Biochemist: How does a small protein cover a site that mixes greasy helical side chains, charged groups and backbone in need of hydrogen bonds? The target is subtilisin-like protease SBT1.5 from Pentapetalae, possibly just one domain.

Target: MGAGQIDPNKALDPGLIYDATPQDYVNLLCALNYTQKQILTITRSGSYNCTKPSFDLNYPSFIALYSNKTRSVVLKFKRTVTNVGDGAAIHRAKVTEPKGSVLTVSPETLSFRYRNEKLSYHVLIKYSKYKKENISYGDLVWIEDGGTHSVRSPIVVAPSGIV

Starting minibinder: QDYGYLRATKSELELYFSILEALKEKAEKEGNKAAAVIYHVFKKGAENIIKQDGLYYPIVPDVQ

Modelled complex:
Amino acid sequence: MGAGQIDPNKALDPGLIYDATPQDYVNLLCALNYTQKQILTITRSGSYNCTKPSFDLNYPSFIALYSNKTRSVVLKFKRTVTNVGDGAAIHRAKVTEPKGSVLTVSPETLSFRYRNEKLSYHVLIKYSKYKKENISYGDLVWIEDGGTHSVRSPIVVAPSGIV
Amino acid sequence: QDYGYLRATKSELELYFSILEALKEKAEKEGNKAAAVIYHVFKKGAENIIKQDGLYYPIVPDVQ
Repeated sequence: MGAGQIDPNKALDPGLIYDATPQDYVNLLCALNYTQKQILTITRSGSYNCTKPSFDLNYPSFIALYSNKTRSVVLKFKRTVTNVGDGAAIHRAKVTEPKGSVLTVSPETLSFRYRNEKLSYHVLIKYSKYKKENISYGDLVWIEDGGTHSVRSPIVVAPSGIV
Repeated sequence: QDYGYLRATKSELELYFSILEALKEKAEKEGNKAAAVIYHVFKKGAENIIKQDGLYYPIVPDVQ
């Protein structure tokens, strides 16, 4: 008996998707201070560059890293989703905040006019450290009004350093 | 409850997993907790991948 059994029809009709390119993934390597040689080795291609390094990959999860040296942190994420449903759709944000955090989602409603429209939103995570080296979990769910689509993004708040 | 999905060709997906594996290896070698958490979450997020010409469904481990 499986508890995480995949429904093939829901996977074929996710409602919203997160698009990204190979260069977007390389931009994350760049932000993590990978060298050009390391990037060449990993990607087996010299066609990528580090002109726009970014920790903020367009990915369906959120990783908020805090320093053990500060009492609080504010992190901002930008996400862009593509409506791959059949037409116009309205999605509303539902947030389960990781312990110790306050989340602001802007906007809280995504109103798509047509299939393949791209809309962006921001997530602001304010985290106040209440315990050293703690990992806290939550999520953001985009729930479709009057429809069947529900798109969940896990949120992890975790320490960024080595003791 | 539906998970967020990525869209990728087969070659893009293979590249993405190569990058994630390299990031994981570096984090393990360096003892970097932040990077290890990033790779753990990204690996869990790989369960939410959809490929246009061959469908990969989110995989959640079966409870046996």

Structural biologist: Every structure and binding effect here is a computed estimate, presumably reasonable but not measured.

Biochemist: Binder Tyr16, in the first helix, hydrogen-bonds to target Ala20's backbone and touches Thr21, Pro22 and Tyr25. Binder Asn32 grazes target Ser160 and Ile162. Does Y16F/N32S affect binding at all?

Structural biologist: Yes, it greatly strengthens predicted binding, so this becomes the working design. The binder shifts, Phe16 lies against target Tyr25 and Tyr59, and binder Ser32 has no stable partner. Losing the hydroxyl may suit those aromatic surroundings, though neither mutation is tested alone.

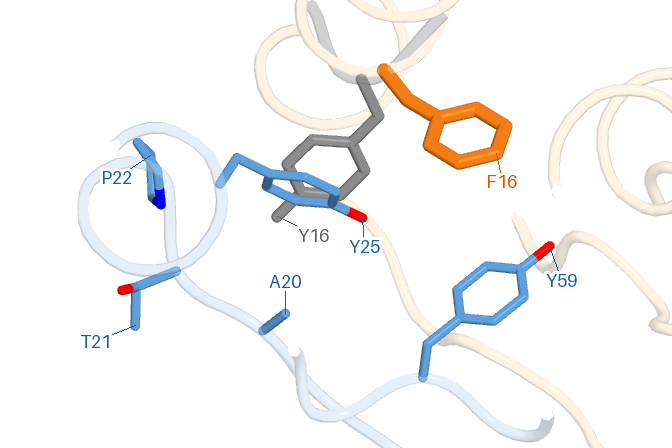
Y16F near target Ala20, Tyr25 and Tyr59, with the old side chain gray, the new orange and target residues blue. These views use one predicted model apiece and draw its polar contacts as dashes; some don't hold up in repeat predictions, and the text doesn't count them.

Biochemist: Binder Asp2 and Lys33 form salt bridges with target Lys10 and Glu133, respectively. I need something at least as good as the working design. Does D2H/K33F clear that bar?

Structural biologist: No, it is predicted to fall short. His2 hydrogen-bonds to target Ser150's backbone, and binder Phe33 touches target Gly161. Both bridges disappear, but they need not matter equally.

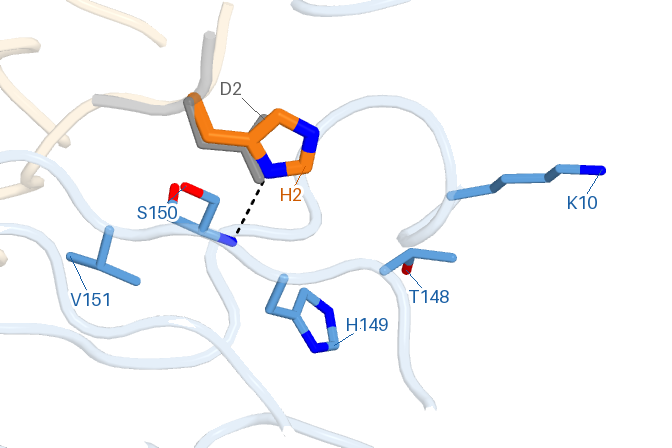
D2H near target Lys10 and Ser150.

Biochemist: Binder Tyr5, in the first strand, touches target Pro14 and Ile17 and hydrogen-bonds to Ala11's backbone. Binder Ile19 meets target Tyr25 and Leu29. Would Y5F/I19P be a gain or a loss?

Structural biologist: A large predicted loss, with no reliable placement of the binder. Proline lacks a backbone NH and may disrupt the first helix.

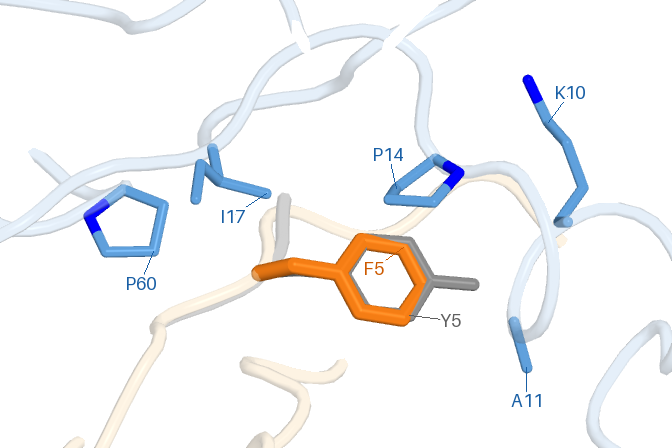
Y5F near target Ala11, Pro14 and Ile17.

Biochemist: D2T/L15D/F16Y/K33Y changes both bridging residues, Phe16 and also Leu15, which rests on target Pro22, Tyr25 and Thr43. How well does this variant bind?

Structural biologist: Much less well, by prediction. Binder Asp15 only brushes target Thr43, so putting charge on a largely nonpolar patch may be costly. Binder Thr2, Tyr16 and Tyr33 all find partners, including target Pro14, Tyr59 and Ser160, respectively.

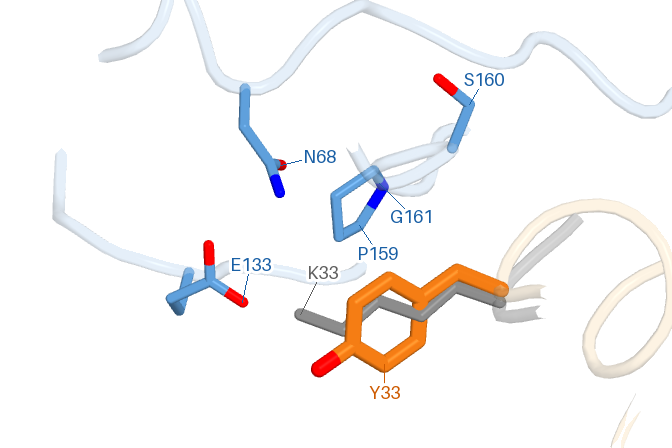
K33Y near target Glu133, Ser160 and Gly161.

Biochemist: Binder Gln52, in the second strand, touches target Leu12. Does changing it along with the bridging Asp2, in D2S/Q52K, do anything?

Structural biologist: Not really, it is modelled as neutral. Lys52 adds a hydrogen bond to target Leu12's backbone, while binder Ser2 makes little contact. The bridge to target Lys10 looks dispensable.

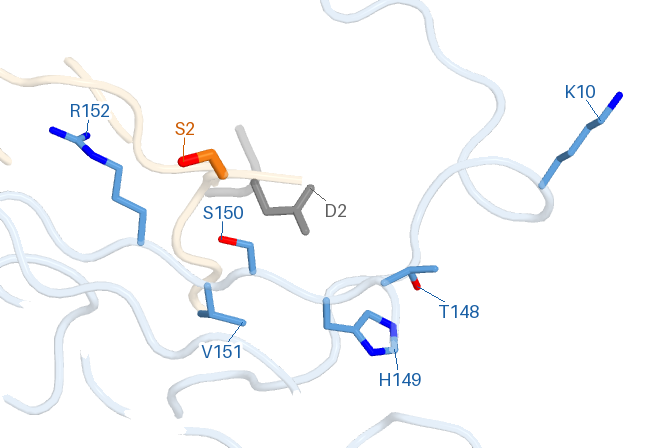
D2S near target Lys10, Ser150 and Arg152.

Biochemist: Binder Gln1 skims target Arg152, while binder Ile50 and Gln64 touch target Ala11 and Tyr137, respectively. Is Q1M/D2S/I50E/Q64N at least as good as the working design?

Structural biologist: Yes, a predicted match, though it is not carried forward. Met1 reaches target Val141, binder Ser2 pairs with target backbone, and binder Glu50 and Asn64 meet target Leu12 and Tyr137. These positions seem tolerant.

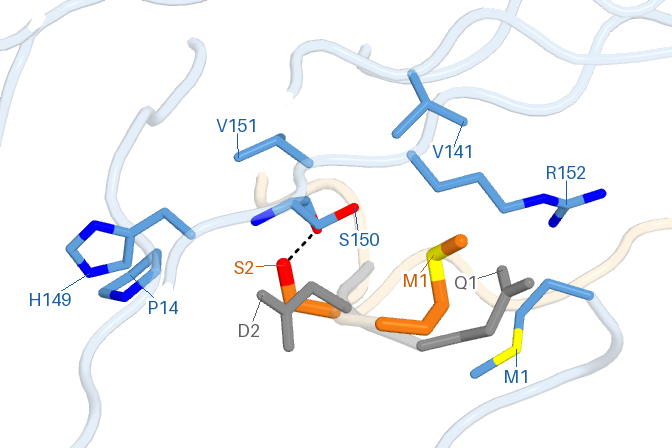
Q1M/D2S near target Val141, Ser150 and Arg152.

Biochemist: Binder Tyr5 also pairs backbones with target Tyr18, and binder Glu12 touches target Pro22. Is Y5L/E12F a gain or a loss?

Structural biologist: A predicted loss. Phe12 finds target Tyr25, but binder Leu5 disengages and neighbouring Leu6 loses target Tyr18 and Asp19. Either mutation might unseat the first strand.

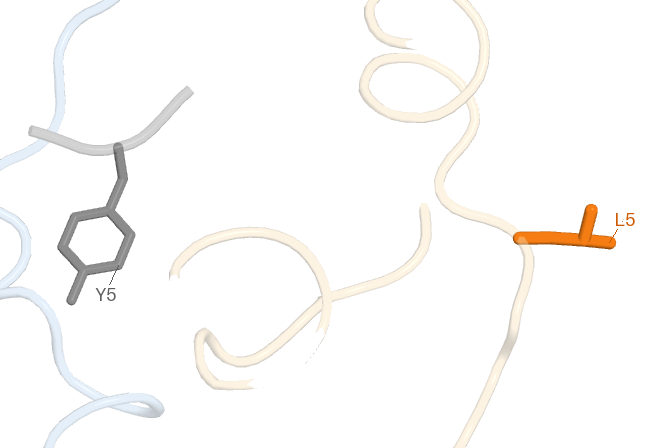
Y5L, with the old binder overlaid on the new pose and no target residue near enough to draw.

Biochemist: Binder Arg7 forms a salt bridge with target Asp19, and binder Pro61 grazes target Pro154. How well does the binder hold after Y5F/R7Q/P61V/Q64F?

Structural biologist: Probably about as well, the predictions say, so the working design stays. Phe5 and Gln7 retain backbone pairing with target Tyr18, which may matter more than the lost hydroxyl and charge. Binder Val61's backbone bonds to target Arg152, and binder Phe64 keeps target Tyr137.

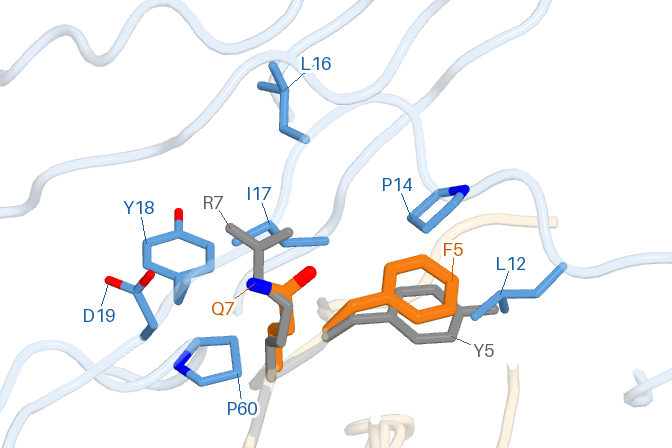
Y5F/R7Q near target Pro14, Ile17, Tyr18 and Asp19.

Biochemist: Asp62, in the binder's tail, forms a salt bridge with target Arg152. Does Q52K/D62F change binding?

Structural biologist: Yes, it weakens predicted binding. Lys52 stays on target Leu12, while binder Phe62 touches target Arg152 without balancing its charge. Since Q52K also appears in a neutral variant, the lost bridge is the likelier cause.

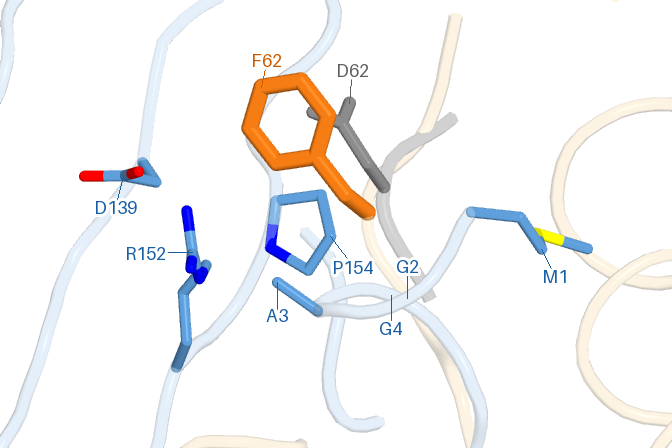
D62F near target Arg152 and Pro154.

Biochemist: Binder Lys26 contacts target Leu32 and Tyr34, and binder Val63 sits against target Tyr137, Pro154 and Val156. Does F16I/K26R/Q52W/V63I at least equal the working design?

Structural biologist: No, it is expected to fall far short. Arg26 keeps the hydrogen bond to target Leu32's backbone, but binder Ile16 misses target Tyr59, and binder Trp52 and Ile63 lose stable contact. Hydrophobicity apparently cannot substitute for shape.

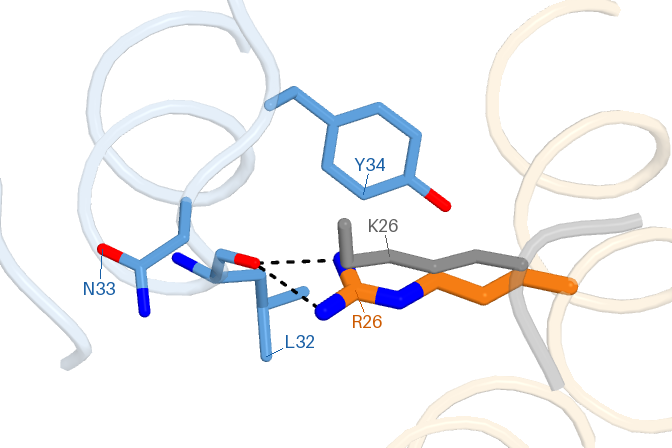
K26R near target Leu32, Asn33 and Tyr34.

Biochemist: D2R/L15I/F16G/I50V includes two binder residues resting on target Tyr25, Leu15 and Phe16. Gain or loss?

Structural biologist: A large computed loss. Arg2 pairs with target backbone, but binder Ile15 keeps only target Pro22, and binder Gly16 and Val50 lack lasting contacts. Glycine plausibly leaves a cavity and loosens the helix.

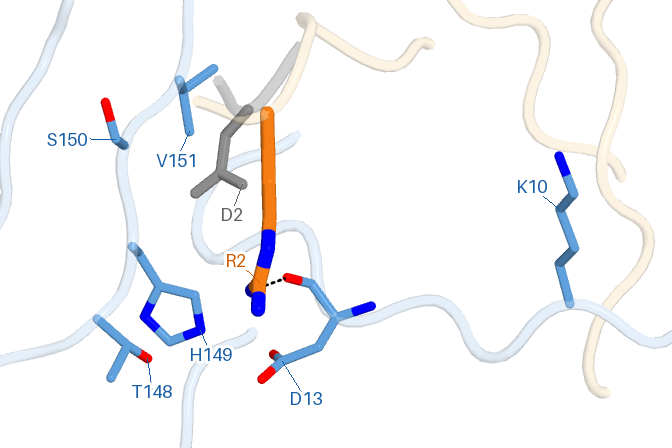
D2R near target Lys10, Asp13 and Ser150.

Biochemist: Binder Gly4 pairs backbones with target Arg152. How well does D2S/G4A bind?

Structural biologist: About as well as before, by prediction, and it is not kept. Ser2 and Ala4 both pair with target Arg152, and the added methyl touches target Tyr18 and Pro60. It seems to fit without evident benefit.

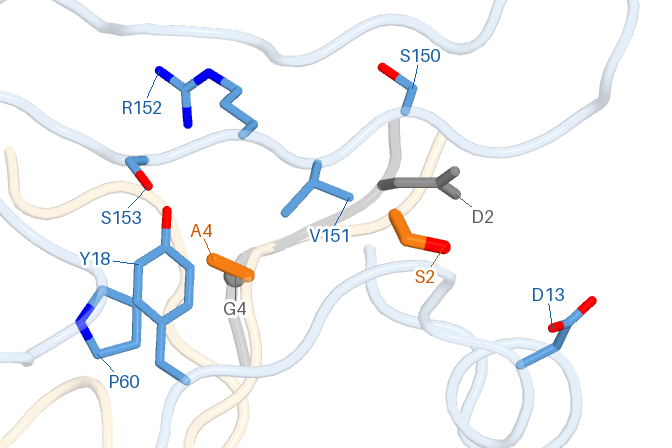
D2S/G4A near target Tyr18, Pro60, Ser150 and Arg152.

Biochemist: Binder Arg7 engages target Ile17, Tyr18 and Asp19, while binder Tyr57, in the third strand, covers target Leu12 and Ile17. Does R7P/Y57M have any effect?

Structural biologist: Yes, modelled binding is much weaker. Neither new residue holds a contact, and binder Phe16 loses target Tyr59. Proline cannot donate a backbone hydrogen bond and may break the strand pairing, though losing the tyrosine ring could contribute.

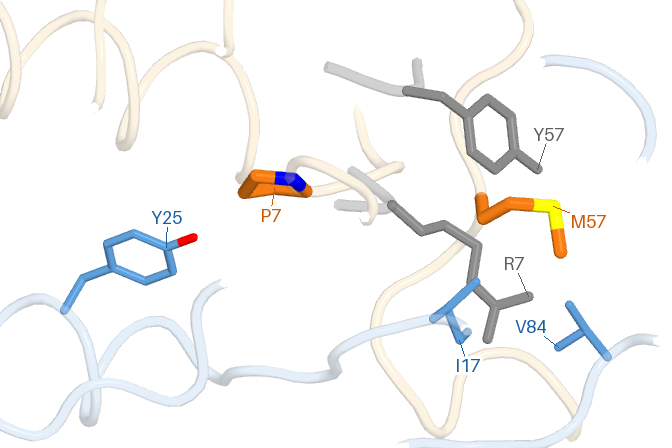
R7P/Y57M near target Ile17, Tyr25 and Val84, with the old binder overlaid on the new pose.

Biochemist: Binder Ile38, in the second helix, nestles among target Leu28, Leu32, Phe55 and Ile63. Binder Ile59 touches target Ile6. Does Y5I/I19T/I38V/I59N meet the working design's standard?

Structural biologist: No, it falls short in the predictions. Ile5 preserves strand pairing, but binder Thr19 loses target Leu29, binder Val38 loses both leucines, and binder Asn59 leaves target Ile6. Thinner nonpolar packing is a plausible cause.

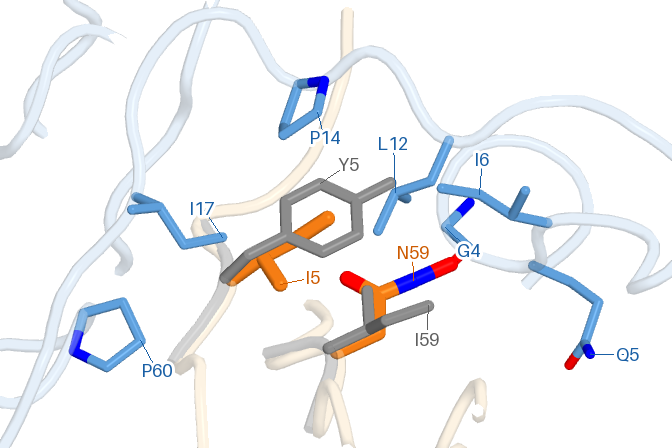
Y5I/I59N near target Gly4, Ile6, Pro14 and Ile17.

Biochemist: Binder Leu6 touches target Tyr18, Asp19, Tyr59 and Pro60. L6S/I19V/I50K/Q52V changes it along with the residues facing target Leu29, Ala11 and Leu12. Would that be a gain or a loss?

Structural biologist: A predicted gain, and all four mutations enter the working design. Ser6 keeps only target Tyr59, binder Val19 retains target Tyr25 and Leu29, and binder Lys50 and Val52 both meet target Leu12. The contacts do not readily explain the improvement.

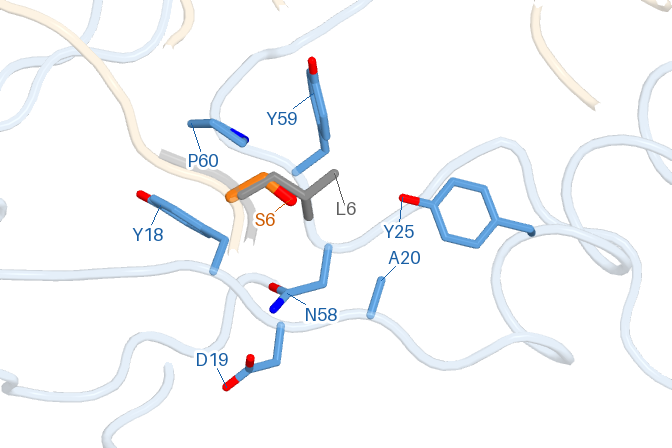
L6S near target Tyr18, Asp19, Tyr59 and Pro60.

Biochemist: Binder Asp2 now hydrogen-bonds to target Ser150, and binder Leu23 skims target Leu32 and Tyr34. The tail still holds target Arg152, Tyr137 and Pro154. How good is binding after D2W/L23F/D62E/V63N?

Structural biologist: Predicted to be far poorer. Phe23 gains packing around target Leu28 and Leu29, and binder Asn63 keeps the valine's partners. However, binder Trp2 loses the hydrogen bond and binder Glu62 the salt bridge, suggesting that geometry matters alongside charge.

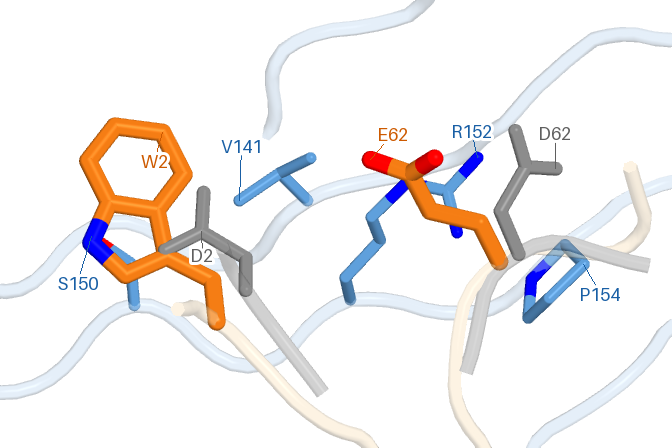
D2W/D62E near target Ser150, Arg152 and Pro154.

Biochemist: Binder Gly4 pairs with target Arg152, binder Lys50 and Val52 share target Leu12, and binder Val63 meets target Tyr137 and Pro154. Does G4S/K50N/V52L/V63L alter binding?

Structural biologist: Yes, it sharply weakens predicted binding. Ser4 adds hydrogen bonds to target Arg152 and Ser153, binder Asn50 moves to target Ala11, and both leucines stay engaged. Binder Ser6 and Leu15 lose target Tyr59 and Tyr25, respectively, so local gains may disturb the wider fit.

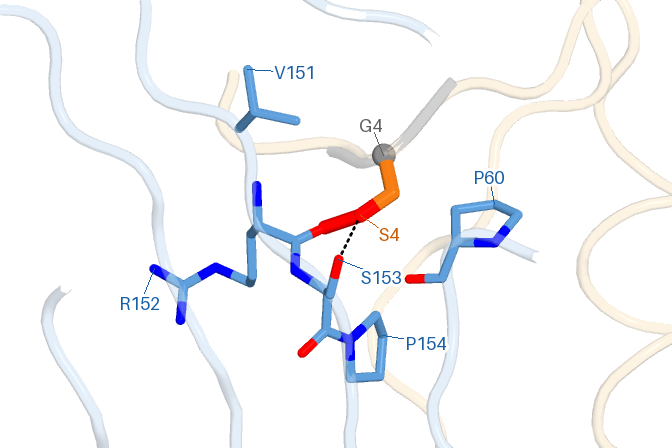
G4S near target Pro60, Arg152 and Ser153.

Biochemist: Which design is best overall?

Structural biologist: The one carrying L6S/Y16F/I19V/N32S/I50K/Q52V. It is predicted to bind far better than the start, with a confidently modelled interface.

Final design: QDYGYSRATKSELELFFSVLEALKEKAEKEGSKAAAVIYHVFKKGAENIKKVDGLYYPIVPDVQ

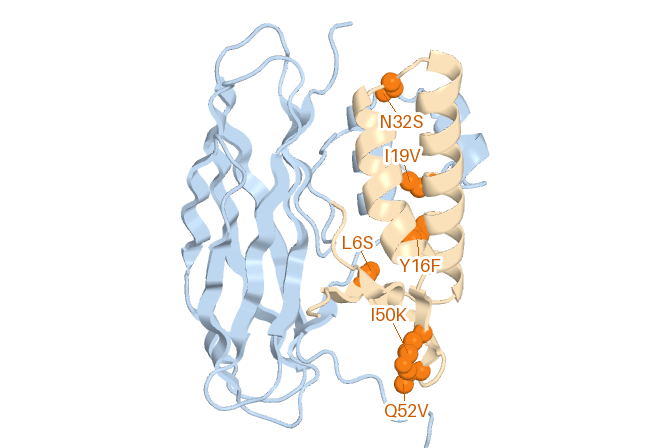
The final complex, with the target pale blue, the binder pale orange and side chains that differ from the start as orange spheres.

Biochemist: So what does this target want from a binder?

Structural biologist: The predictions favor a first strand whose backbone pairs with target Arg152 and Tyr18, with glycine or alanine at binder position 4 and an aromatic ring at 5. They also favor fitted nonpolar side chains, namely binder Leu15, Phe16, Val19 or Ile19, Ile38 and Phe42, over the patch around target Tyr25, Leu28 and Tyr59. Binder Asp62 and Lys33 supply complementary charges, and valine suits binder position 63.

Because the mutations come in groups, these preferences are inferences. The predictions argue against proline in the first strand or helix, charge or cavities on the nonpolar patch, and extra contacts bought at the expense of the existing fit.